# An exposed phenylalanine and the helices that cover it: edits to a VRR-NUC minibinder

The most distinctive feature of this site is a phenylalanine on a target loop, its aromatic ring offered to whatever docks there. The target is the VRR-NUC domain-containing protein, and the binder is a 90-residue helical minibinder. The structures and the binding outcomes described here are all computed; no laboratory affinity measurement supports them.

Target sequence: MKATSDFLVLRESKNTAKVFECYIPDPNDRRIEDFHQIDSWSWLKYNYPNIPAFHVANESDVPVQYRNKLRQKGLVPGVSDMIIMSPSHSLFYPNASIELKRATKSLSSPVSDDQEDWLMRCAENGSFSCVCYGVKSFRAAMSWYLTGVYLDGYNDPSVIIRN

Starting binder sequence: GLKELKKELESLSKAAEKVKKKVEEKGDDSEETIRNLSFLNELLFHLSNLLEEVKDIMNSDDPEKREEKAQKIRKRIRKVQKIFAKFLKK

A model of the two together, with the target as the first chain:
């Protein structure tokens, strides 16, 4: 089954859930996942400040003594790093769930079973579910999601770089 | 019925392919052309998924779940038709 664009491919899955991944190699960017998260959020807020989106804290971000109470309030393991509460440009997807990894697959932690399950359940309900390897991949997937196109770095009209 | 849904999806896919061919024949590298091809490829991807789901349901032995799944697919086809219609009018 064909991907919807050149930089998006379907992940292998046990079921029919359509979970994508975006991997635009950037071998010179060896930064850890946290930097990719920070840069991806900064880019999104700068270029699309009015898009409702947020980062979801998970169990590993909370002290152990509070985890049970938070689970009782709805904390779910494996929720993706970024939730986009706005439809895709094409209108085929009402929202998106994005798992963020490092720019190089071999340096990235694997997508956990909980993370894969969350992405699959979102996809089954119509969400755009995607694993993005690094900030460059995040920008490509989100540019496509929000505007319908992604051109490469210096030809991408949806990318506004502010220093 | 399911045969009707299958025929609707095949007709939509054929129409989308025809529009895609016309856009490709234009042959330019403009941002608008790229956006239009991206949309049409996305549309065809969703139509292909829906058609596959219909075929799977037609092979199912569970008549109660068959009707429920068919109604969900009909709703999704109507959504796809509306989106395609909006594209064609711009």
């Amino acid at each position: 089954m064909k991907a919807t664009s050149d930089f998006l491919v379907l992940r292998e899955s046990k079921n029919t859930a359509k979970v994508f991944e975006c991997y635009i190699p950037d071998p010179n960017d060896r930064r850890i996942e946290d930097f990719h998260q920070i840069d991806s959020w900064s880019w999104l807020k700068y270029n699309y400040p009015n898009i409702p989106a947020f980062h979801v804290a998970n169990e590993s971000d909370v002290p152990v003594q509070y985890r049970n109470k938070l689970r009782q309030k709805g904390l779910v393991p494996g929720v993706s790093d970024m939730i986009i509460m706005s439809p895709s440009h094409s209108l085929f997807y009402p929202n998106a769930s994005i798992e963020l990894k490092r720019a190089t697959k071999s340096l990235s932690s694997p997508v956990s079973d909980d993370q894969e399950d969350w992405l699959m359940r979102c996809a089954e309900n119509g969400s755009f579910s995607c694993v993005c390897y690094g900030v460059k991949s995040f920008r490509a997937a989100m540019s496509w999601y929000l505007t319908g196109v992604y051109l490469d770095g210096y030809n991408d009209p949806s990318v506004i770089i502010r220093n | 019925g399911l045969k009707e849904l299958k025929k609707e999806l095949e007709s939509l896919s054929k129409a989308a392919e025809k529009v895609k061919k016309k856009v490709e024949e234009k042959g330019d590298d403009s941002e608008e052309t790229i956006r239009n091809l991206s949309f049409l490829n996305e549309l065809l991807f969703h139509l292909s998924n829906l058609l596959e789901e219909v075929k799977d349901i037609m092979n199912s032995d569970d008549p109660e779940k068959r009707e429920e799944k068919a109604q969900k697919i009909r709703k999704r086809i109507r959504k796809v038709q509306k989106i395609f219609a909006k594209f064609l009018k711009k």

That phenylalanine is the target's Phe92. In the starting design, binder residues Phe39, Glu42, Leu43 and His46 on helix 2 meet it, as do Val80 and Ile83 on helix 3. Further along helix 2, the binder's Phe45 sits among target residues Lys2, Thr4, Leu10, Lys18 and Phe20. At the other end, Glu31, Ile34, Arg35 and Ser38 face the target stretch from Trp144 to Val149.

Each mutant is compared with the reference, the best design so far, which is replaced only when a mutant is predicted to bind better.

## p.Arg35Gln/p.Ile83Leu

For binding to the target, p.Arg35Gln/p.Ile83Leu is predicted to be strongly detrimental. In the reference, the binder's Arg35 lies against target His89 and Val149 and hydrogen-bonds to the backbone of Thr147. Gln35 keeps only a marginal contact with Thr147, while Leu83 still covers Leu91 and Phe92. The modelled pose shifts, and Ser38 loses its hydrogen bond to the Gly148 backbone. The shorter, uncharged glutamine may hold this end less firmly, though the pair does not isolate its effect.

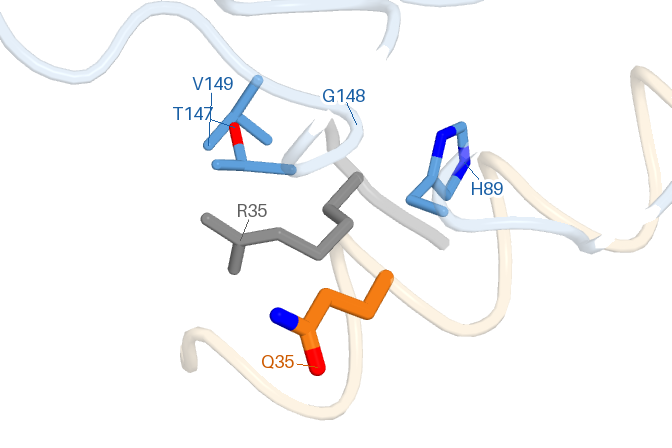
Close-up of p.Arg35Gln near target His89, Thr147, Gly148 and Val149, with the old side chain gray, the new one orange and the target's residues blue. Only one of the repeated predictions is pictured each time, with dashes for its possible hydrogen bonds; only those that persist from model to model count as bonds in the text.

## p.Glu31Ile/p.Ile83Leu

Under p.Glu31Ile/p.Ile83Leu, binding to the target is predicted to be about the same, and the reference stays. The binder's Glu31 rests on target Val149; Ile31 instead meets Leu151, a natural partner for a hydrophobic side chain. Leu83 makes the same contacts with Leu91 and Phe92 as Ile83 did, perhaps because the two side chains are similar in size and greasiness.

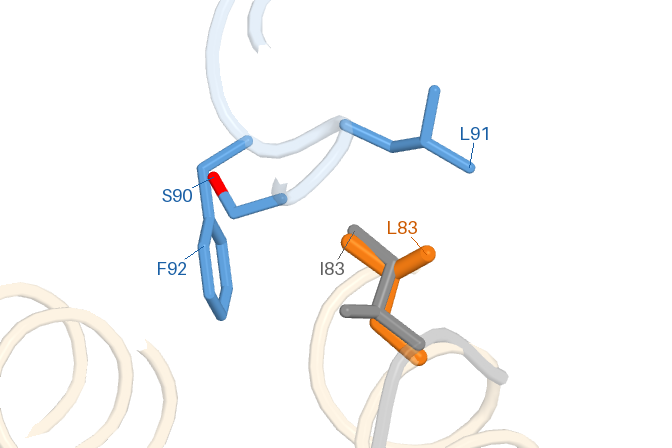
Close-up of p.Ile83Leu with target Ser90, Leu91 and Phe92.

## p.Phe39His/p.Asn41Arg/p.Glu42Leu

p.Phe39His/p.Asn41Arg/p.Glu42Leu may render the binder, relative to the reference, far less potent at binding the target, according to the prediction. In the reference, Phe39 covers target Ser90 and Phe92, Asn41 grazes Thr4, and Glu42 touches Thr4, Phe92 and Trp144 while hydrogen-bonding to Ser90. The mutant has no reliable modelled placement, so its new contacts cannot be read. One plausible factor is that a leucine side chain cannot replace Glu42's hydrogen bond, but the three replacements arrive together.

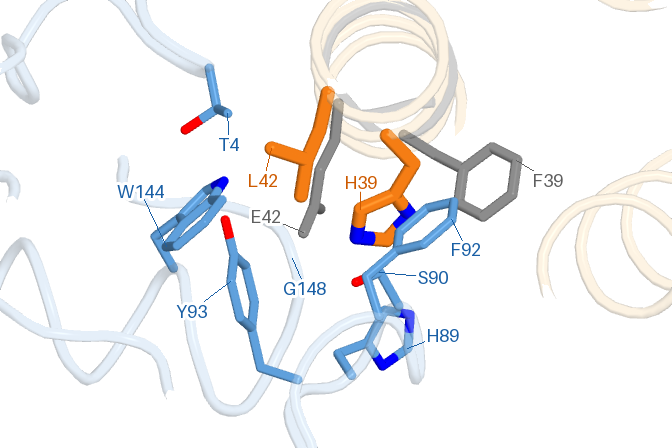
Close-up of p.Phe39His and p.Glu42Leu, laid onto the earlier design's pose, with target residues including Ser90, Phe92 and Trp144.

## p.Arg35Gln/p.Ser38Asn

The sequence containing p.Arg35Gln/p.Ser38Asn is predicted to bind the target more tightly, and it becomes the new reference. Gln35 keeps the hydrogen bond to the Thr147 backbone and the contact with Val149, giving up His89. Asn38 keeps the hydrogen bond to the Gly148 backbone but loses the one Ser38 made to Trp144. The contacts are fewer, so they do not explain the gain. They do show that Gln35 can sit well here, unlike in its earlier pairing with Leu83.

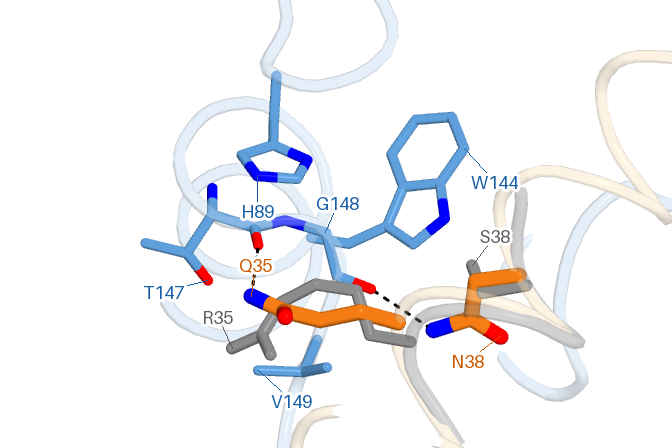
Close-up of p.Arg35Gln and p.Ser38Asn with target His89, Trp144, Thr147, Gly148 and Val149.

## p.Asn38Thr/p.His46Tyr

For binding to the target, p.Asn38Thr/p.His46Tyr is predicted to be strongly detrimental. Thr38 touches Gly148 but no longer hydrogen-bonds to its backbone. Tyr46 still meets Phe92 and Tyr93, without the hydrogen bond His46 made to Tyr93. The pose shifts: binder residues Glu31 and Ile34 leave Val149, and Gln35 loses the Thr147 backbone. A new salt bridge between the binder's Asp56 and the target's Lys18 evidently does not compensate. Losing the polar anchor at position 38 may contribute, but the shift blurs the cause.

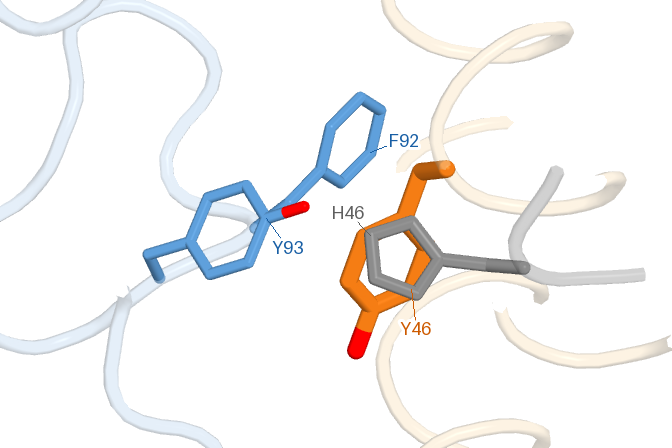
Close-up of p.His46Tyr with target Phe92 and Tyr93.

## p.Phe45Val/p.Ile83Tyr

Under p.Phe45Val/p.Ile83Tyr, binding to the target is predicted to be far worse. The binder's Phe45 reaches Thr4, Leu10 and Phe20 of the target, while Ile83 covers Leu91 and Phe92. The mutant cannot be placed with confidence. Valine is much smaller than phenylalanine and probably fills less of the space beside Leu10 and Phe20, though Tyr83 may share the blame.

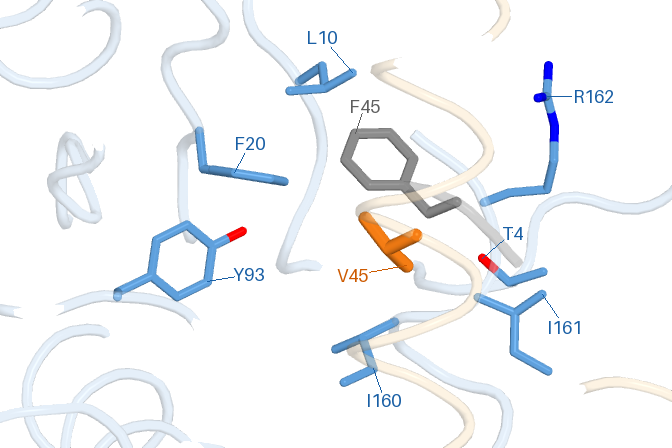
Close-up of p.Phe45Val with target residues including Thr4, Leu10 and Phe20.

## p.Gln35Tyr/p.Ile83Met

p.Gln35Tyr/p.Ile83Met may render the binder, relative to the reference, far less potent at binding the target, again by prediction. Gln35 holds the Thr147 backbone and lies on Val149, and Ile83 covers Leu91 and Phe92. No dependable pose emerges for the mutant. Tyrosine is a much bulkier side chain than glutamine and may not fit in its place; the contribution of Met83 cannot be separated.

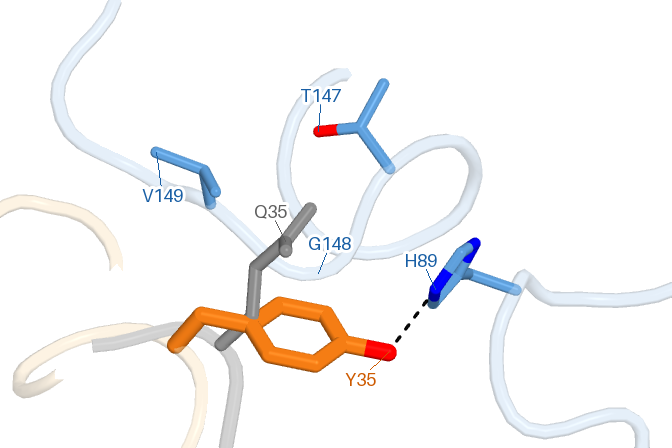
Close-up of p.Gln35Tyr with target His89, Thr147, Gly148 and Val149.

## p.Gln35Glu/p.Asn38Arg

The sequence containing p.Gln35Glu/p.Asn38Arg is predicted to bind the target much more loosely. Both original side chains hydrogen-bond to target backbone, Gln35 at Thr147 and Asn38 at Gly148. The model gives no trustworthy placement for their successors. Each replacement introduces a charge where a neutral amide had served, which may disturb this pair of anchors.

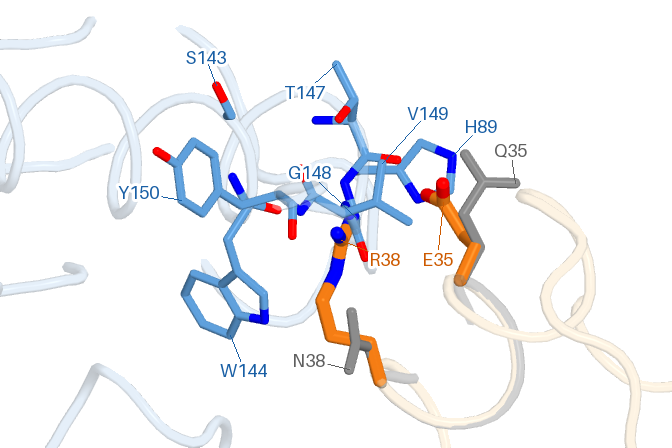
Close-up of p.Gln35Glu and p.Asn38Arg, laid onto the earlier design's pose, with target residues including Trp144, Thr147, Gly148 and Val149.

## p.Glu31Val/p.Ile83Phe

For binding to the target, p.Glu31Val/p.Ile83Phe is predicted to be strongly detrimental. Val31 makes only glancing contact with Val149 and Leu151. Phe83 still covers Leu91 and Phe92, yet nearby His46 loses its hydrogen bond to Tyr93 and Val80 loses its contact with Phe92. The larger aromatic ring at position 83 may crowd its neighbors, although Val31 changes at the same time.

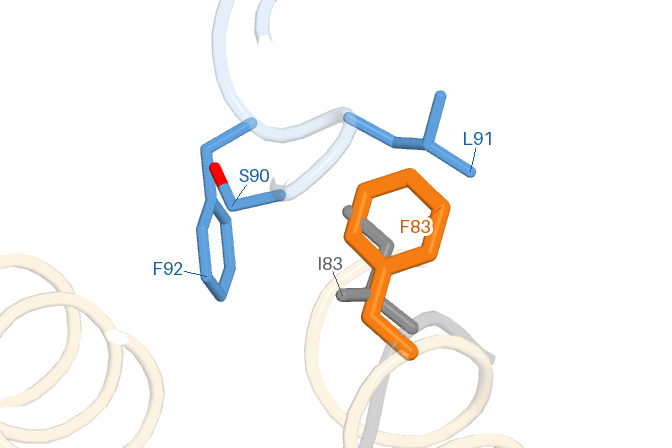
Close-up of p.Ile83Phe with target Ser90, Leu91 and Phe92.

## p.Ile83Val/p.Lys86Arg

Under p.Ile83Val/p.Lys86Arg, binding to the target is predicted to be far worse. Val83 keeps Phe92 but loses Leu91, as might be expected of a shorter side chain. Position 86 hardly meets Leu91 with either lysine or arginine. The His46 hydrogen bond to Tyr93 and the Val80 contact with Phe92 disappear here too.

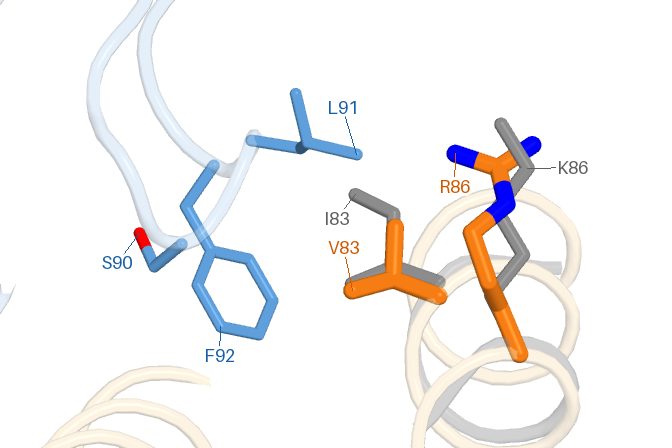
Close-up of p.Ile83Val and p.Lys86Arg with target Ser90, Leu91 and Phe92.

## p.Glu31Ile/p.Leu43Val/p.Ile83Leu

p.Glu31Ile/p.Leu43Val/p.Ile83Leu may render the binder, relative to the reference, more potent at binding the target, the model predicts, and it becomes the new reference. Ile31 moves from Val149 to Leu151, while Val43 and Leu83 preserve the contacts of the residues they replace. The binder's Lys79 now lies against Phe92 and hydrogen-bonds to its backbone. His46 loses its hydrogen bond to Tyr93, so that bond is not essential. The added Lys79 contacts may help, but no single replacement can claim the gain.

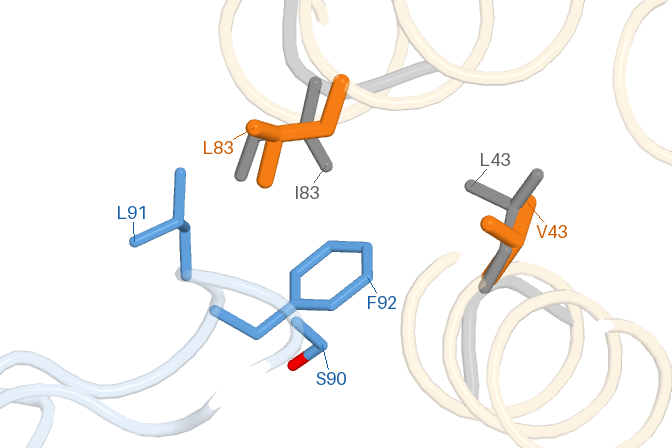
Close-up of p.Leu43Val and p.Ile83Leu with target Ser90, Leu91 and Phe92.

## p.Val80Thr/p.Phe87Met

The sequence containing p.Val80Thr/p.Phe87Met is predicted to bind the target much more loosely. Val80 only brushes Phe92, and Phe87 has no lasting contact with the target. The mutant's pose is unreliable, and the starting contacts do not account for so large a loss. Phe87 may instead matter inside the binder, where methionine would remove an aromatic ring.

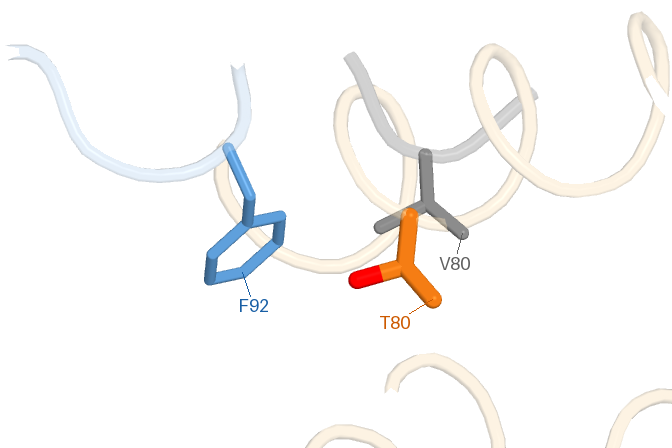
Close-up of p.Val80Thr with target Phe92.

## p.Gln35Asp/p.Glu42Asp/p.Lys79Arg

For binding to the target, p.Gln35Asp/p.Glu42Asp/p.Lys79Arg is predicted to be strongly detrimental. Three hydrogen-bonding side chains change together: Gln35 at the Thr147 backbone, Glu42 at Ser90 and Lys79 at the Phe92 backbone. No confident arrangement replaces them. Aspartate is shorter than either glutamine or glutamate and may fall short of their partners, but the effects cannot be divided among the three positions.

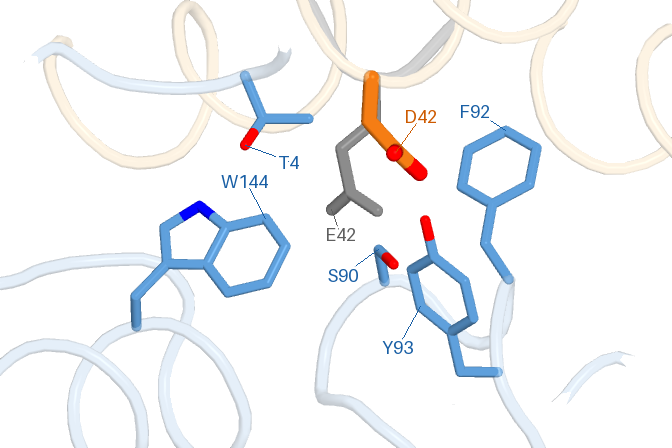
Close-up of p.Glu42Asp, laid onto the earlier design's pose, with target residues including Thr4, Ser90, Phe92 and Trp144.

## p.Ile34Ala/p.Val54Leu

Under p.Ile34Ala/p.Val54Leu, binding to the target is predicted to be about the same, and the reference stays. Ile34 covers Val149 and Leu151; the much smaller Ala34 only skims Gly148 and Val149. Position 54 has no lasting target contact before or after. The hydrophobic contact at position 34 therefore seems dispensable, unless Leu54 offsets its loss.

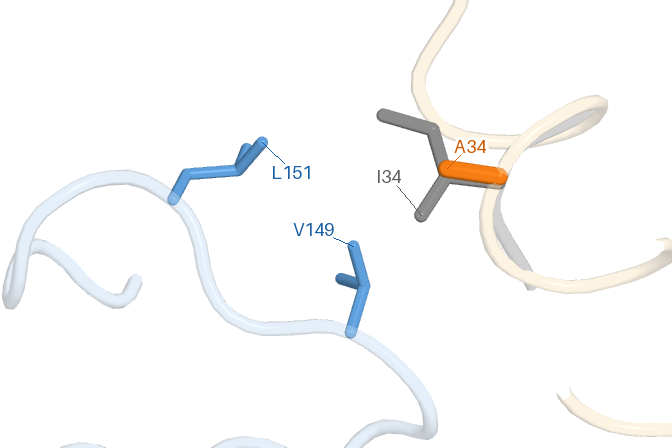
Close-up of p.Ile34Ala with target Val149 and Leu151.

## p.Ile31Leu/p.Leu83Phe

p.Ile31Leu/p.Leu83Phe may render the binder, relative to the reference, far less potent at binding the target, in the model's prediction. Leu31 loses the contact with Leu151. Phe83 stays on Phe92 but exchanges Leu91 for Ser90. The pose shifts, Ile34 leaves Val149, and Gln35 loses both Val149 and the Thr147 backbone. The extra bulk of Phe83 may contribute, but the pair leaves the cause open.

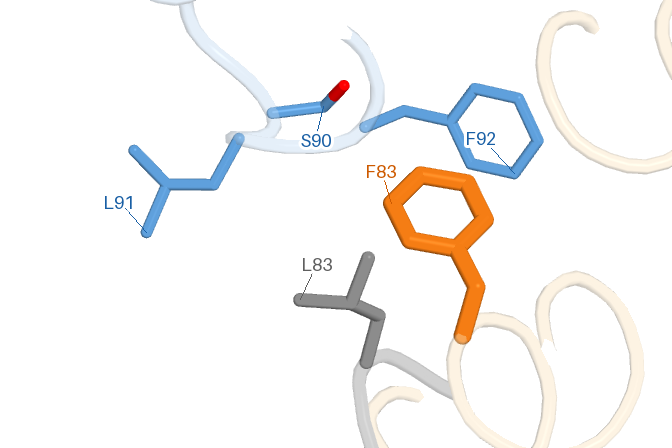
Close-up of p.Leu83Phe with target Ser90, Leu91 and Phe92.

## p.Asp29Lys/p.Phe87Met

The sequence containing p.Asp29Lys/p.Phe87Met is predicted to bind the target much more loosely. Neither position has a lasting target contact in either design. The pose nevertheless shifts, separating Ile31 from Leu151, Ile34 from Val149 and Phe39 from Phe92. An indirect effect on the binder's own structure is plausible, since Lys29 reverses a charge and Met87 removes an aromatic ring.

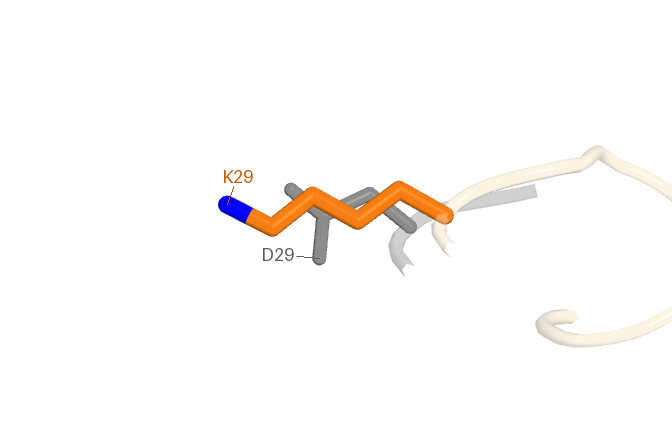
Close-up of p.Asp29Lys, with no target residue close enough to be drawn.

## p.Lys18Glu/p.Ser60Ile/p.Ala70Gly

For binding to the target, p.Lys18Glu/p.Ser60Ile/p.Ala70Gly is predicted to be neutral, and the reference stays. All three positions, including the binder's own Lys18, lack lasting contact with the target before and after, which fits the unchanged outcome.

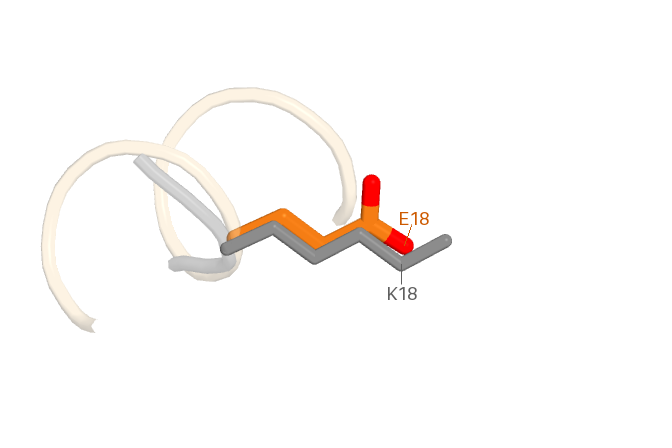
Close-up of p.Lys18Glu, with no target residue close enough to be drawn.

## The final design

The best design is the p.Glu31Ile/p.Leu43Val/p.Ile83Leu mutant, which also carries Gln35 and Asn38 from the earlier gain. It is predicted to bind far better than the starting design, with a confidently modelled interface.

Final binder sequence: GLKELKKELESLSKAAEKVKKKVEEKGDDSIETIQNLNFLNEVLFHLSNLLEEVKDIMNSDDPEKREEKAQKIRKRIRKVQKLFAKFLKK

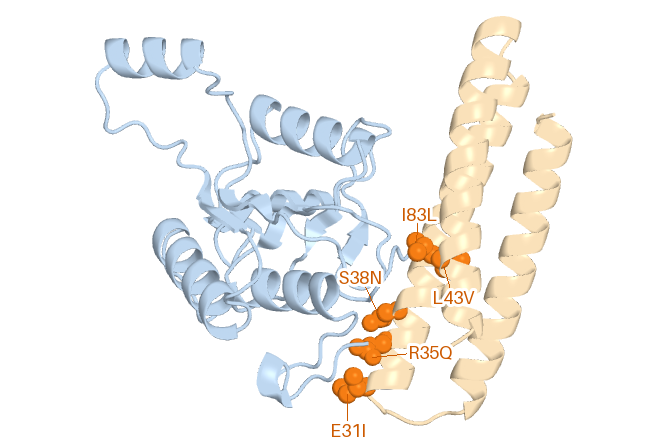
The whole final complex, with the target pale blue, the binder pale orange and the side chains that differ from the start shown as orange spheres.

## What this target wants from a binder

The predictions favor a hydrophobic cover for the target's Phe92. Phe39 and Val43 provide it from helix 2, and Leu83 from helix 3, where it also reaches Leu91. Position 83 accepts isoleucine or leucine; valine, methionine, tyrosine and phenylalanine appear there only in much weaker mutants, always with another replacement. Around this cover, Glu42 hydrogen-bonds to Ser90 and Lys79 to the Phe92 backbone, and both are best kept.

At the Thr147–Gly148 stretch, the favored side chains are neutral and polar: Gln35 and Asn38, each hydrogen-bonding to target backbone. Acidic residues or tyrosine at 35, and threonine or arginine at 38, occur only in losing combinations. Gln35 itself also fails in one pairing, so context matters.

Phe45 suits the pocket formed by Thr4, Leu10 and Phe20, and shrinking it looks risky. Ile31 pairs well with Leu151, whereas position 34 appears tolerant. Finally, contact is not everything: Phe87 does not touch the target, yet both mutants that replace it are predicted to be much weaker, each alongside a second change. The prudent course is to leave it alone.